Nanobody replacements at a charged surface of Maf

The surface covered by the binder was a face of beta strands and their adjoining loops, rich in charged side chains. It belonged to a Selenomonas protein annotated as the septum formation inhibitor Maf, of which the sequence shown may be a single domain.

Target sequence: MEKAVPRDKTKGQTKQYDKTGGYDQAEKDFNSLDLEEGSVKDRTGERGKIKTGRLRDGREVNVREGSMEGHPTLEIINSKNSRTKIRYSD

Starting nanobody (VHH): QVQLQESGGGLVQAGGSLRLSCAKSGRSSSIYDMGWFRQAPGKEREFVAAIDWDDGRTNYADSVKGRFTILRDKGMNTAYLQMNSLEPEDTAVYYCAAEVLLGTGHVPEEFWGQGTQVTVSS

Here is the predicted structure of the unmutated complex.
């Protein structure tokens, strides 16, 4: 049962959200973050475009066109065990 | 090093059921997603099912909806694929895959198992 998670090894808080607009919106949202100048890197991975960057407070962020779940994803890594993820449908 | 070990494949008659298992082992790391893909001879590998490791949300290919169920056991780092009402067109090599964030990585990476054969006879 997914609700019964006392044995979960993940310690932090992962917050997940859904939005629409596909990768175009995911990239817009990524670019709207308060990113440290010069921190953005682009590359192409197995499932499409990937951008990484760093918030001015030091947290790493990424946006990727594809994922195994199938949707573009924007992710902020809050700590070793805590993430914020947004999945973007069309 | 992350390793995925599949098990549970085999020969089954149409209408039958099989359960595949995939266990992740290796370096300390965070699983983001696990899922299953399959490849029949002469065809491209196709998505079958995936499960979000954190909240348990699932996604299925249209061809298997209602017949296949993906499940997870977070404590065992294991995903399962329950396959019911199997049809000859489900015959394929089934691959487990996982998106995993390694301790030194900035984005999750994909790791793949070696595959397990599922054969559905009419």
């Amino acid at each position: 049962m997914e609700k019964a998670v006392p044995r979960d090894k993940t310690k932090g808080q992962t917050k997940q959200y859904d939005k629409t607009g596909g990768y175009d919106q995911a990239e817009k949202d990524f670019n709207s973050l308060d990113l440290e100048e010069g921190s953005v890197k682009d590359r192409t991975g197995e499932r499409g475009k990937i951008k990484t960057g760093r918030l001015r407070d030091g947290r790493e962020v990424n946006v990727r066109e594809g994922s195994m779940e199938g949707h573009p994803t924007l992710e902020i890594i809050n700590s070793k065990n805590s993430r914020t993820k947004i999945r973007y449908s069309d | 090093q992350v390793q995925l070990q599949e098990s549970g494949g085999g020969l089954v008659q149409a209408g039958g059921s099989l359960r595949l298992s995939c266990a992740k082992s290796g370096r300390s790391s965070s699983i983001y997603d696990m899922g299953w893909f399959r490849q029949a001879p002469g065809k491209e590998r196709e998505f079958v099912a995936a499960i979000d490791w954190d909240d348990g949300r699932t996604n299925y290919a249209d061809s298997v909806k209602g017949r296949f169920t993906i499940l997870r056991d977070k404590g065992m780092n294991t995903a399962y694929l329950q396959m019911n009402s199997l049809e000859p067109e489900d015959t394929a090599v089934y691959y487990c895959a996982a998106e995993v964030l390694l301790g030194t990585g900035h984005v999750p990476e994909e790791f793949w198992g070696q595959g397990t054969q599922v054969t559905v006879s009419s």

Nothing was measured: every structure was a prediction, and every binding outcome was inferred from it. Residues were numbered sequentially along each chain, without an antibody numbering scheme. All replacements were in the nanobody, and each mutant was compared with the working design, the best obtained up to that point.

The first mutant, p.Ala98Val + p.His106Thr in the binding loop CDR3, ranked better than the start, for which no reliable pose had been found. Thr106 lay against target Glu60 and made a backbone hydrogen bond to target Asn62, while Val98 only grazed target Met68. A compact threonine may have suited these strands, but the two effects could not be separated. The pair became the working design.

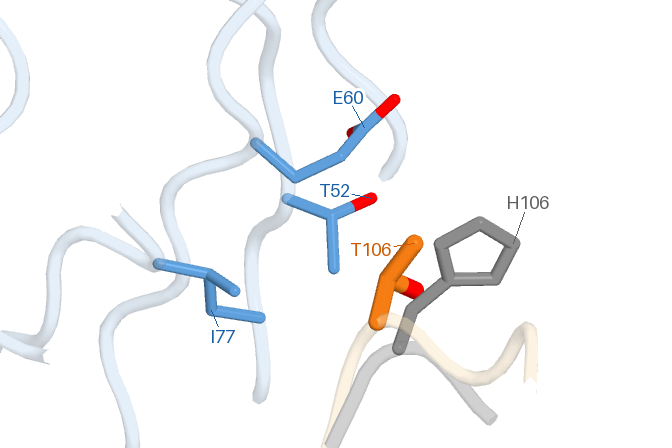
Position 106 in p.His106Thr beside target Thr52, Glu60 and Ile77, with the old side chain gray, the new one orange and target residues blue. Throughout, dashed lines are the polar contacts of just the one model drawn; the description keeps to bonds found in a majority of the models.

With p.Tyr32Asp in CDR1, predicted binding improved. The tyrosine had hydrogen-bonded to target Glu75 and rested against target Arg83. Aspartate instead formed salt bridges with target Arg64 and Arg83 and a backbone hydrogen bond to target Lys85, and binder Glu99 also paired with Arg64. Attraction to this basic cluster apparently outweighed repulsion from Glu75, and Asp32 was kept.

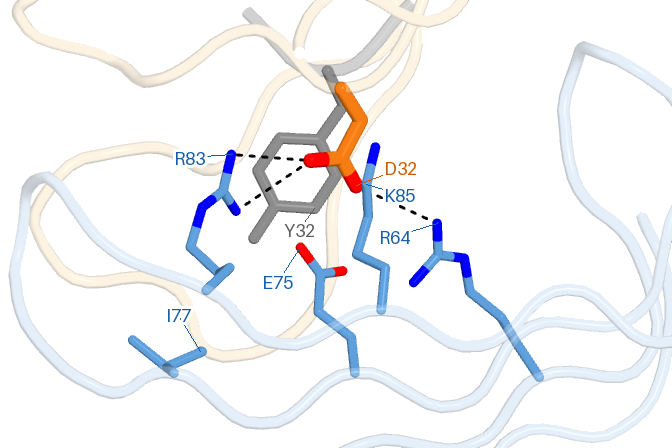
The p.Tyr32Asp replacement among target Arg64, Glu75, Arg83 and Lys85.

The predicted effect of p.Asp33Tyr + p.Pro108Gln, in CDR1 and CDR3, was negative. Asp33 had made a salt bridge with target Arg87, and Pro108 had leaned on target Arg64. The mutant could not be placed reliably on the target. Losing either the charge or the rigid proline could have been responsible, and both original residues stayed.

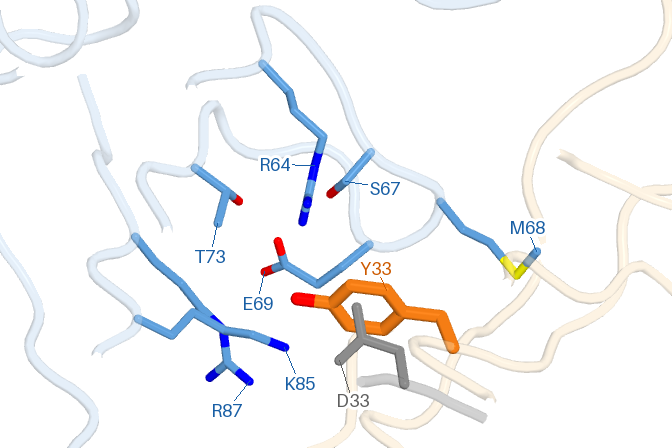
The p.Asp33Tyr replacement near target Met68, Glu69, Lys85 and Arg87.

After p.Thr104Gly in CDR3, predicted binding was essentially unchanged. Neither residue touched the target consistently, and a new contact between binder Ala50 and target Met68 brought no evident benefit. Thr104 remained.

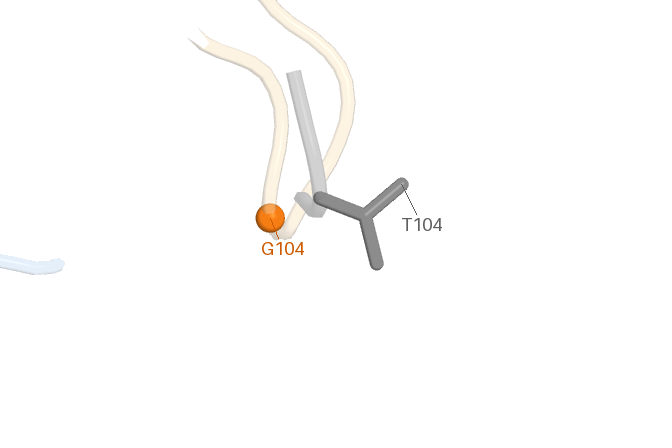
The p.Thr104Gly replacement, with no target residue near enough to draw.

The CDR2 mutant p.Asp54Asn + p.Asp55Glu was more likely to bind, by the model. Asp54 had engaged target Thr14 and Lys85, whereas Asn54 hydrogen-bonded to the backbone of target Asn81. Asp55 had rested on target Gln16, and Glu55 merely brushed that stretch of chain. Binder Asp33 took up the salt bridge with Lys85 and binder Phe47 met target Glu69, although binder Asp52 lost target Arg87. The benefit may have come from this wider rearrangement, and both replacements were carried forward.

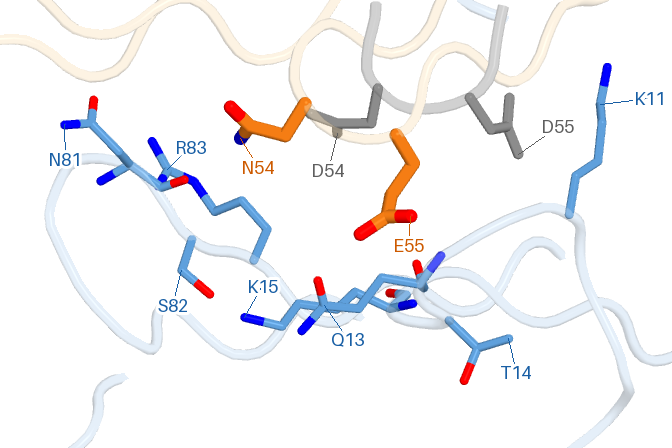
The p.Asp54Asn + p.Asp55Glu pair near target Lys11, Thr14, Lys15 and Asn81.

Combining p.Gly56Asp + p.Thr106Pro, in CDR2 and CDR3, greatly reduced predicted binding. Position 56 had no stable partner before or after. Pro106 preserved the contacts with target Glu60 and Asn62 and added target Thr52, so the contacts did not explain the loss. Removing a glycine and introducing a proline both restrict the backbone, which might have strained either loop. The pair was dropped.

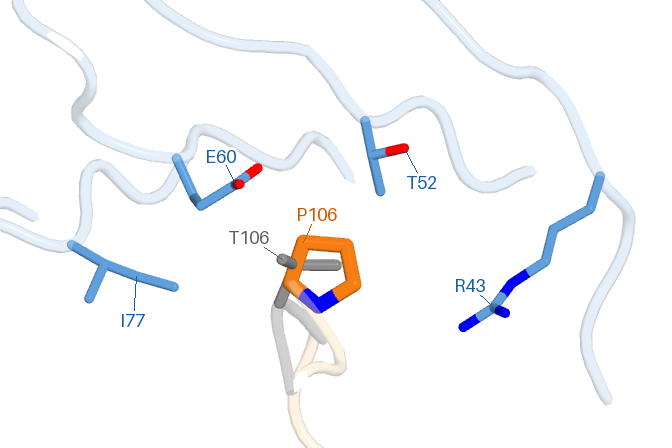
The p.Thr106Pro replacement near target Arg43, Thr52, Glu60 and Ile77.

When p.Thr104Gly was tried on the updated working design, its predicted effect was again about neutral. This CDR3 position still lacked a lasting target contact with either residue, and threonine was retained.

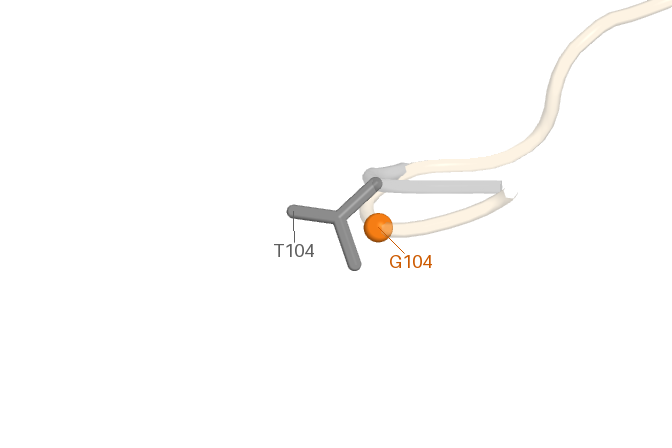
The repeated p.Thr104Gly replacement, with no target residue in drawing range.

The CDR3 replacement p.Glu99Met was computed to be unfavorable. Glutamate had formed a salt bridge with target Arg64 and a hydrogen bond to the backbone of target Met68, while also lying against that residue. Methionine kept only the packing, and binder Asn59 lost its hydrogen bond to target Glu69. A nonpolar chain evidently could not stand in for the carboxylate, so Glu99 stayed.

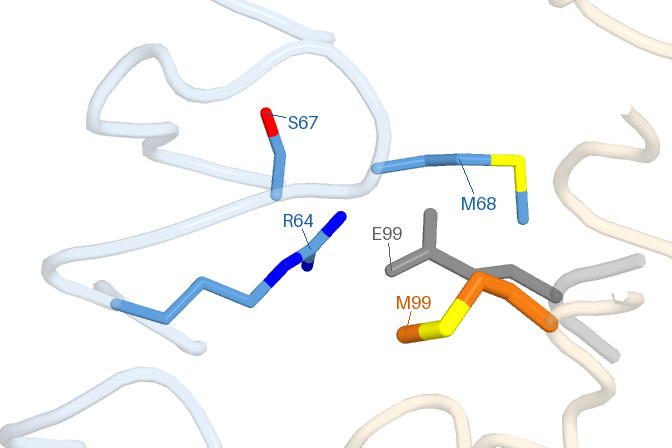
The p.Glu99Met replacement beside target Arg64, Ser67 and Met68.

In CDR1, p.Ser30Arg ranked worse. Serine had hydrogen-bonded to the backbone of target Lys80 and to target Arg83. Arginine still touched Lys80, but it gave up those bonds and brought a positive charge close to both residues. Repulsion was a likely cause, and the mutant was set aside.

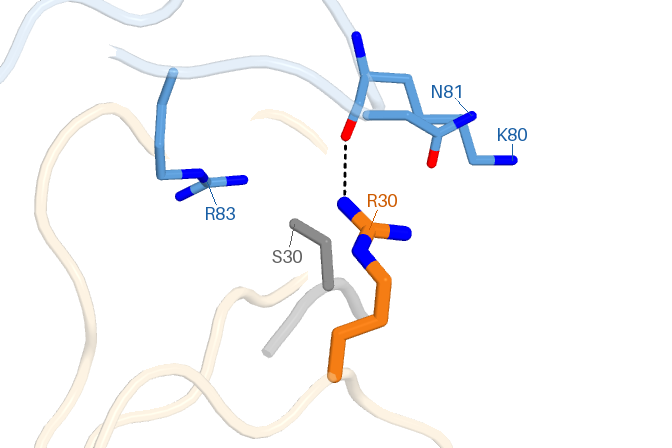
The p.Ser30Arg replacement near target Lys80, Asn81 and Arg83.

Predicted binding fell with p.Asp32Tyr + p.Asn54Ile, in CDR1 and CDR2. The restored tyrosine hydrogen-bonded to target Arg64, Glu75 and Lys85, but could not reproduce the salt bridges of Asp32 with Arg83 and Lys85. Ile54 lost the bond to target Asn81 and found no steady substitute. The result agreed with the earlier preference for aspartate at 32, although Ile54 may have contributed. Neither was adopted.

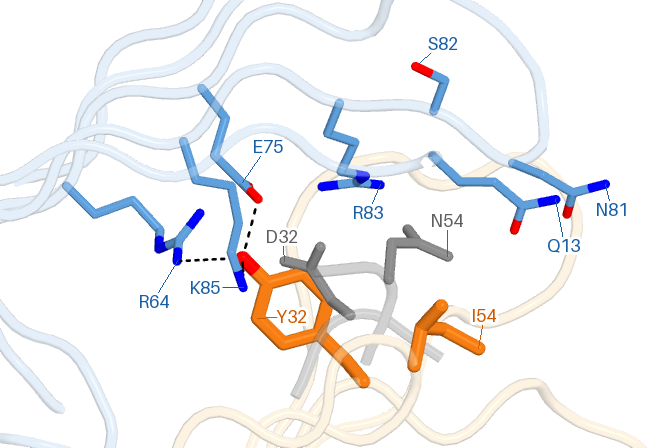
The p.Asp32Tyr + p.Asn54Ile pair near target Arg64, Glu75, Asn81, Arg83 and Lys85.

The mutant p.Glu110Ser, in CDR3, was much less likely to bind, by the model. Glu110 had lain against target Arg47 and Met68 and formed a salt bridge with the arginine. The short, neutral serine offered only a hydrogen bond to Arg47. Binder Glu99 gained a salt bridge to that arginine without rescuing the design, suggesting that both reach and charge mattered at 110. Glutamate was retained.

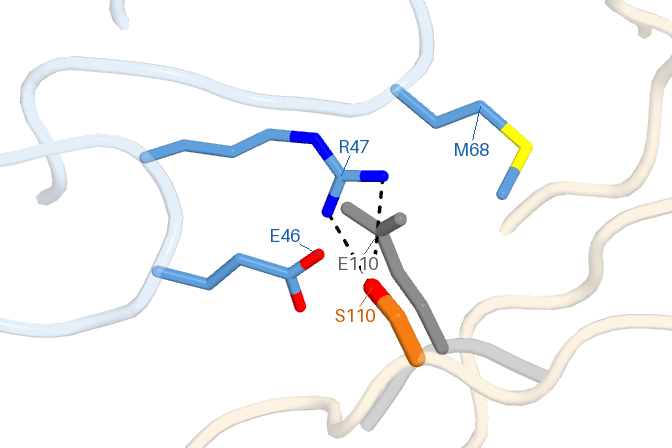
The p.Glu110Ser replacement near target Glu46, Arg47 and Met68.

For p.Ser28Ile in CDR1, the predicted effect was positive. Neither side chain made a persistent target contact, so the benefit was presumably indirect. In the new pose, binder Asp33 met target Met68, and framework residues Phe37 and Phe47 reached target Arg47 and Gly70, respectively. Meanwhile, binder Ser30 lost its hydrogen bond to target Arg83, and Asp32 its backbone bond to target Lys85. Ile28 joined the working design.

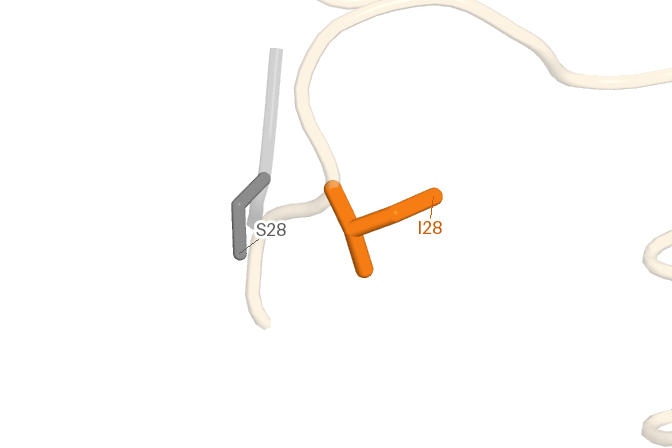
The p.Ser28Ile replacement, with the old binder laid onto the new pose and no target residue near enough to draw.

The adjacent CDR3 replacements p.Val107Ile + p.Pro108Val ranked far worse. Val107 had nestled against target Ile50 and Asn62, and Pro108 against target Arg64. Ile107 lost its hold, Val108 made a backbone hydrogen bond to target Arg43 instead, and binder Thr106 lost its bond to Asn62. The loop seemed to have slipped from its seat, and new salt bridges elsewhere did not compensate. Both were rejected.

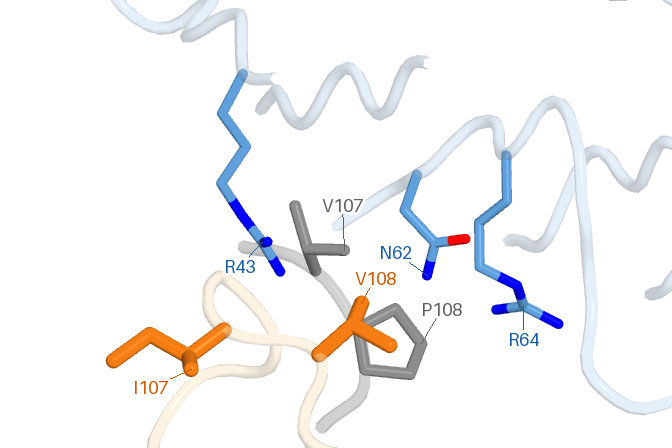
The p.Val107Ile + p.Pro108Val pair near target Arg43, Asn62 and Arg64, with the old binder laid onto the new pose.

With p.Glu55Asp + p.Gly105Ser, in CDR2 and CDR3, predicted binding was sharply reduced. Glu55 had only skimmed the target loop around Lys11, whereas Asp55 gained a salt bridge with target Arg7 and a hydrogen bond to target Gln16. Position 105 grazed target Ile77 either way. These local contacts did not explain the decline, but framework Phe47 lost target Glu69 and Gly70, and framework Trp112 lost target Arg47, which may have mattered more. The working design stood.

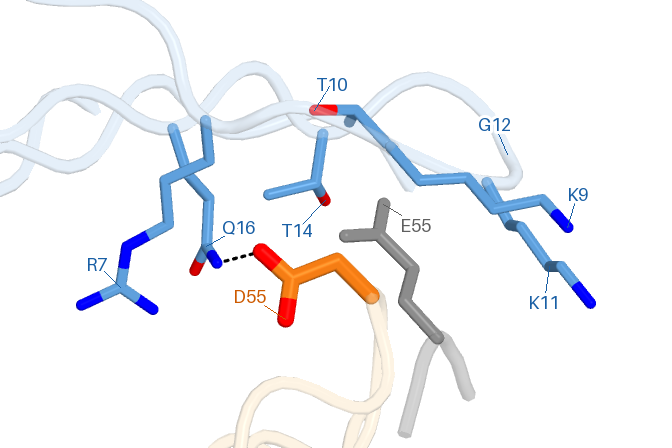
The p.Glu55Asp replacement near target Arg7, Lys11, Thr14 and Gln16.

The mutant p.Asp33Trp + p.Leu101Trp, in CDR1 and CDR3, was computed to be strongly unfavorable. Trp33 touched target Met68 and Glu69 but forfeited the aspartate's salt bridge with target Arg87. Trp101, like leucine, contacted target Ile77, Arg83 and Lys80. Binder Glu99 lost its hydrogen bond to Met68, and binder Val107 left target Ile50. Lost charge or added bulk could each have been the cause, and neither tryptophan was kept.

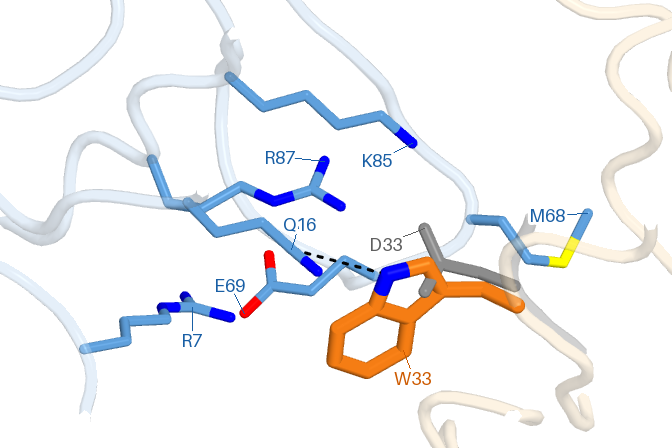
The p.Asp33Trp replacement near target Met68, Glu69, Lys85 and Arg87.

Shortening a CDR3 acid with p.Glu109Asp left predicted binding about the same. Unlike its neighbor Glu110, this position had no regular target partner with either side chain, which probably explained the tolerance. Glu109 stayed.

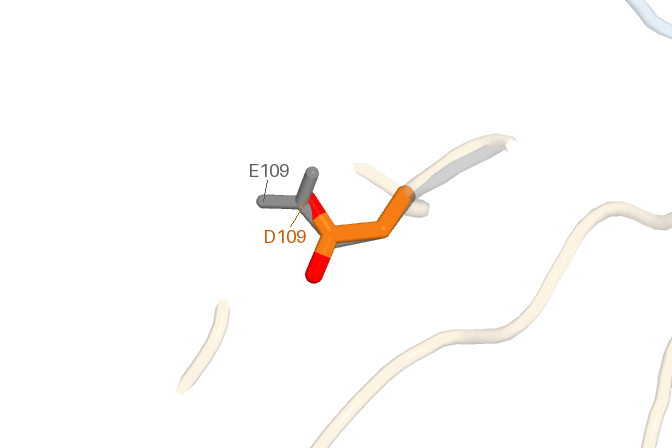
The p.Glu109Asp replacement, with no target residue close enough to show.

On its own, p.Pro108Phe in CDR3 had a large negative predicted effect. Proline's contact with target Arg64 gave way to phenylalanine lying on target Ile50 and Asn62, with a backbone hydrogen bond to target Arg43. Binder Phe47 lost target Glu69 and Gly70, and binder Leu101 lost target Arg83. Alongside the glutamine and valine mutants, this suggested that proline held the loop in a suitable shape, and it was retained.

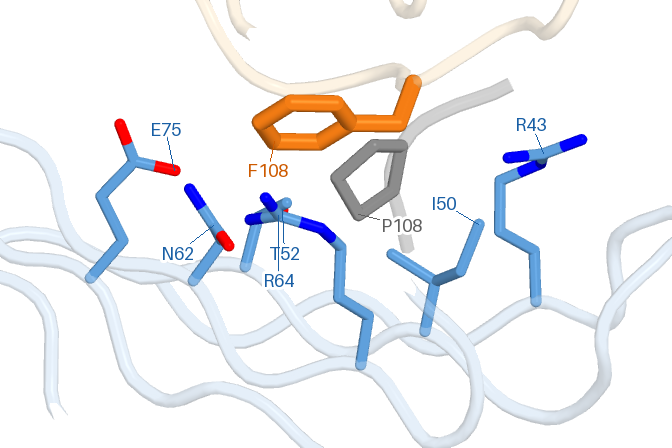
The p.Pro108Phe replacement near target Arg43, Ile50, Asn62 and Arg64, with the old binder laid onto the new pose.

The CDR3 mutant p.Leu101Phe ranked worse. Leucine had fitted against target Ile77 and Arg83, with a backbone hydrogen bond to target Lys80. Phenylalanine kept that packing and reached target Glu75, but the hydrogen bond disappeared, as did the framework contacts of Phe37 with target Arg47 and Phe47 with target Gly70. The larger ring may have shifted the binder, and Leu101 stayed.

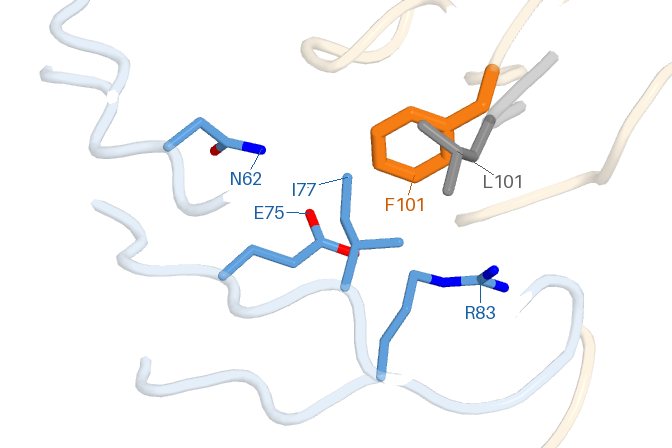
The p.Leu101Phe replacement near target Asn62, Glu75, Ile77 and Arg83.

The best design overall carried p.Ser28Ile + p.Tyr32Asp + p.Asp54Asn + p.Asp55Glu + p.Ala98Val + p.His106Thr. It ranked far better than the start, and its interface was predicted with confidence.

Final nanobody: QVQLQESGGGLVQAGGSLRLSCAKSGRISSIDDMGWFRQAPGKEREFVAAIDWNEGRTNYADSVKGRFTILRDKGMNTAYLQMNSLEPEDTAVYYCAVEVLLGTGTVPEEFWGQGTQVTVSS

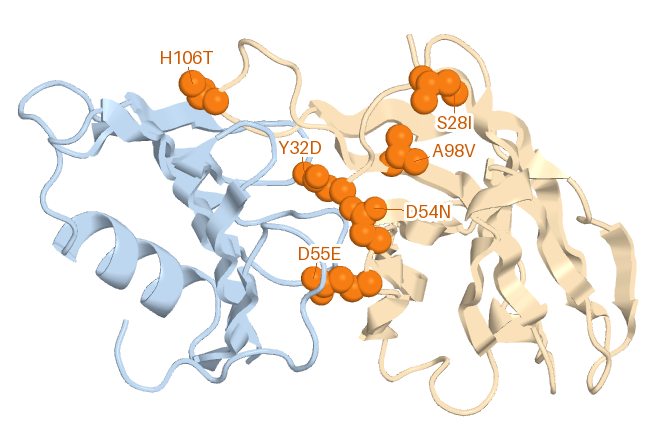
The whole final complex, with the target pale blue, the binder pale orange and side chains that differ from the start as orange spheres.

The predictions favored acidic binder side chains facing the target's basic residues: Asp32 at Arg83 and Lys85, Glu99 at Arg64, and Glu110 at Arg47, each supported by a single replacement. Asp33 at target Arg87 fitted the pattern but was never changed alone. Binder Arg57 supplied the reverse pairing, with target Asp18.

They also favored compact CDR3 residues against the strands: Leu101 at target Ile77 and Arg83, Thr106 at Glu60 and Asn62, Val107 at Ile50 and Asn62, and a rigid Pro108 at Arg64. Framework Phe37, Phe47 and Trp112 provided aromatic cover for target Arg47 and the loop from Met68 to Gly70. Isoleucine was preferred at binder position 28, apparently indirectly, while 104 and 109 tolerated the changes tried.

The predictions disfavored a positive charge at binder position 30, removal of the paired acids, aromatic bulk at 101 and loss of proline at 108. New contacts were no guarantee of improvement, especially when the existing CDR3 or framework contacts were lost in exchange.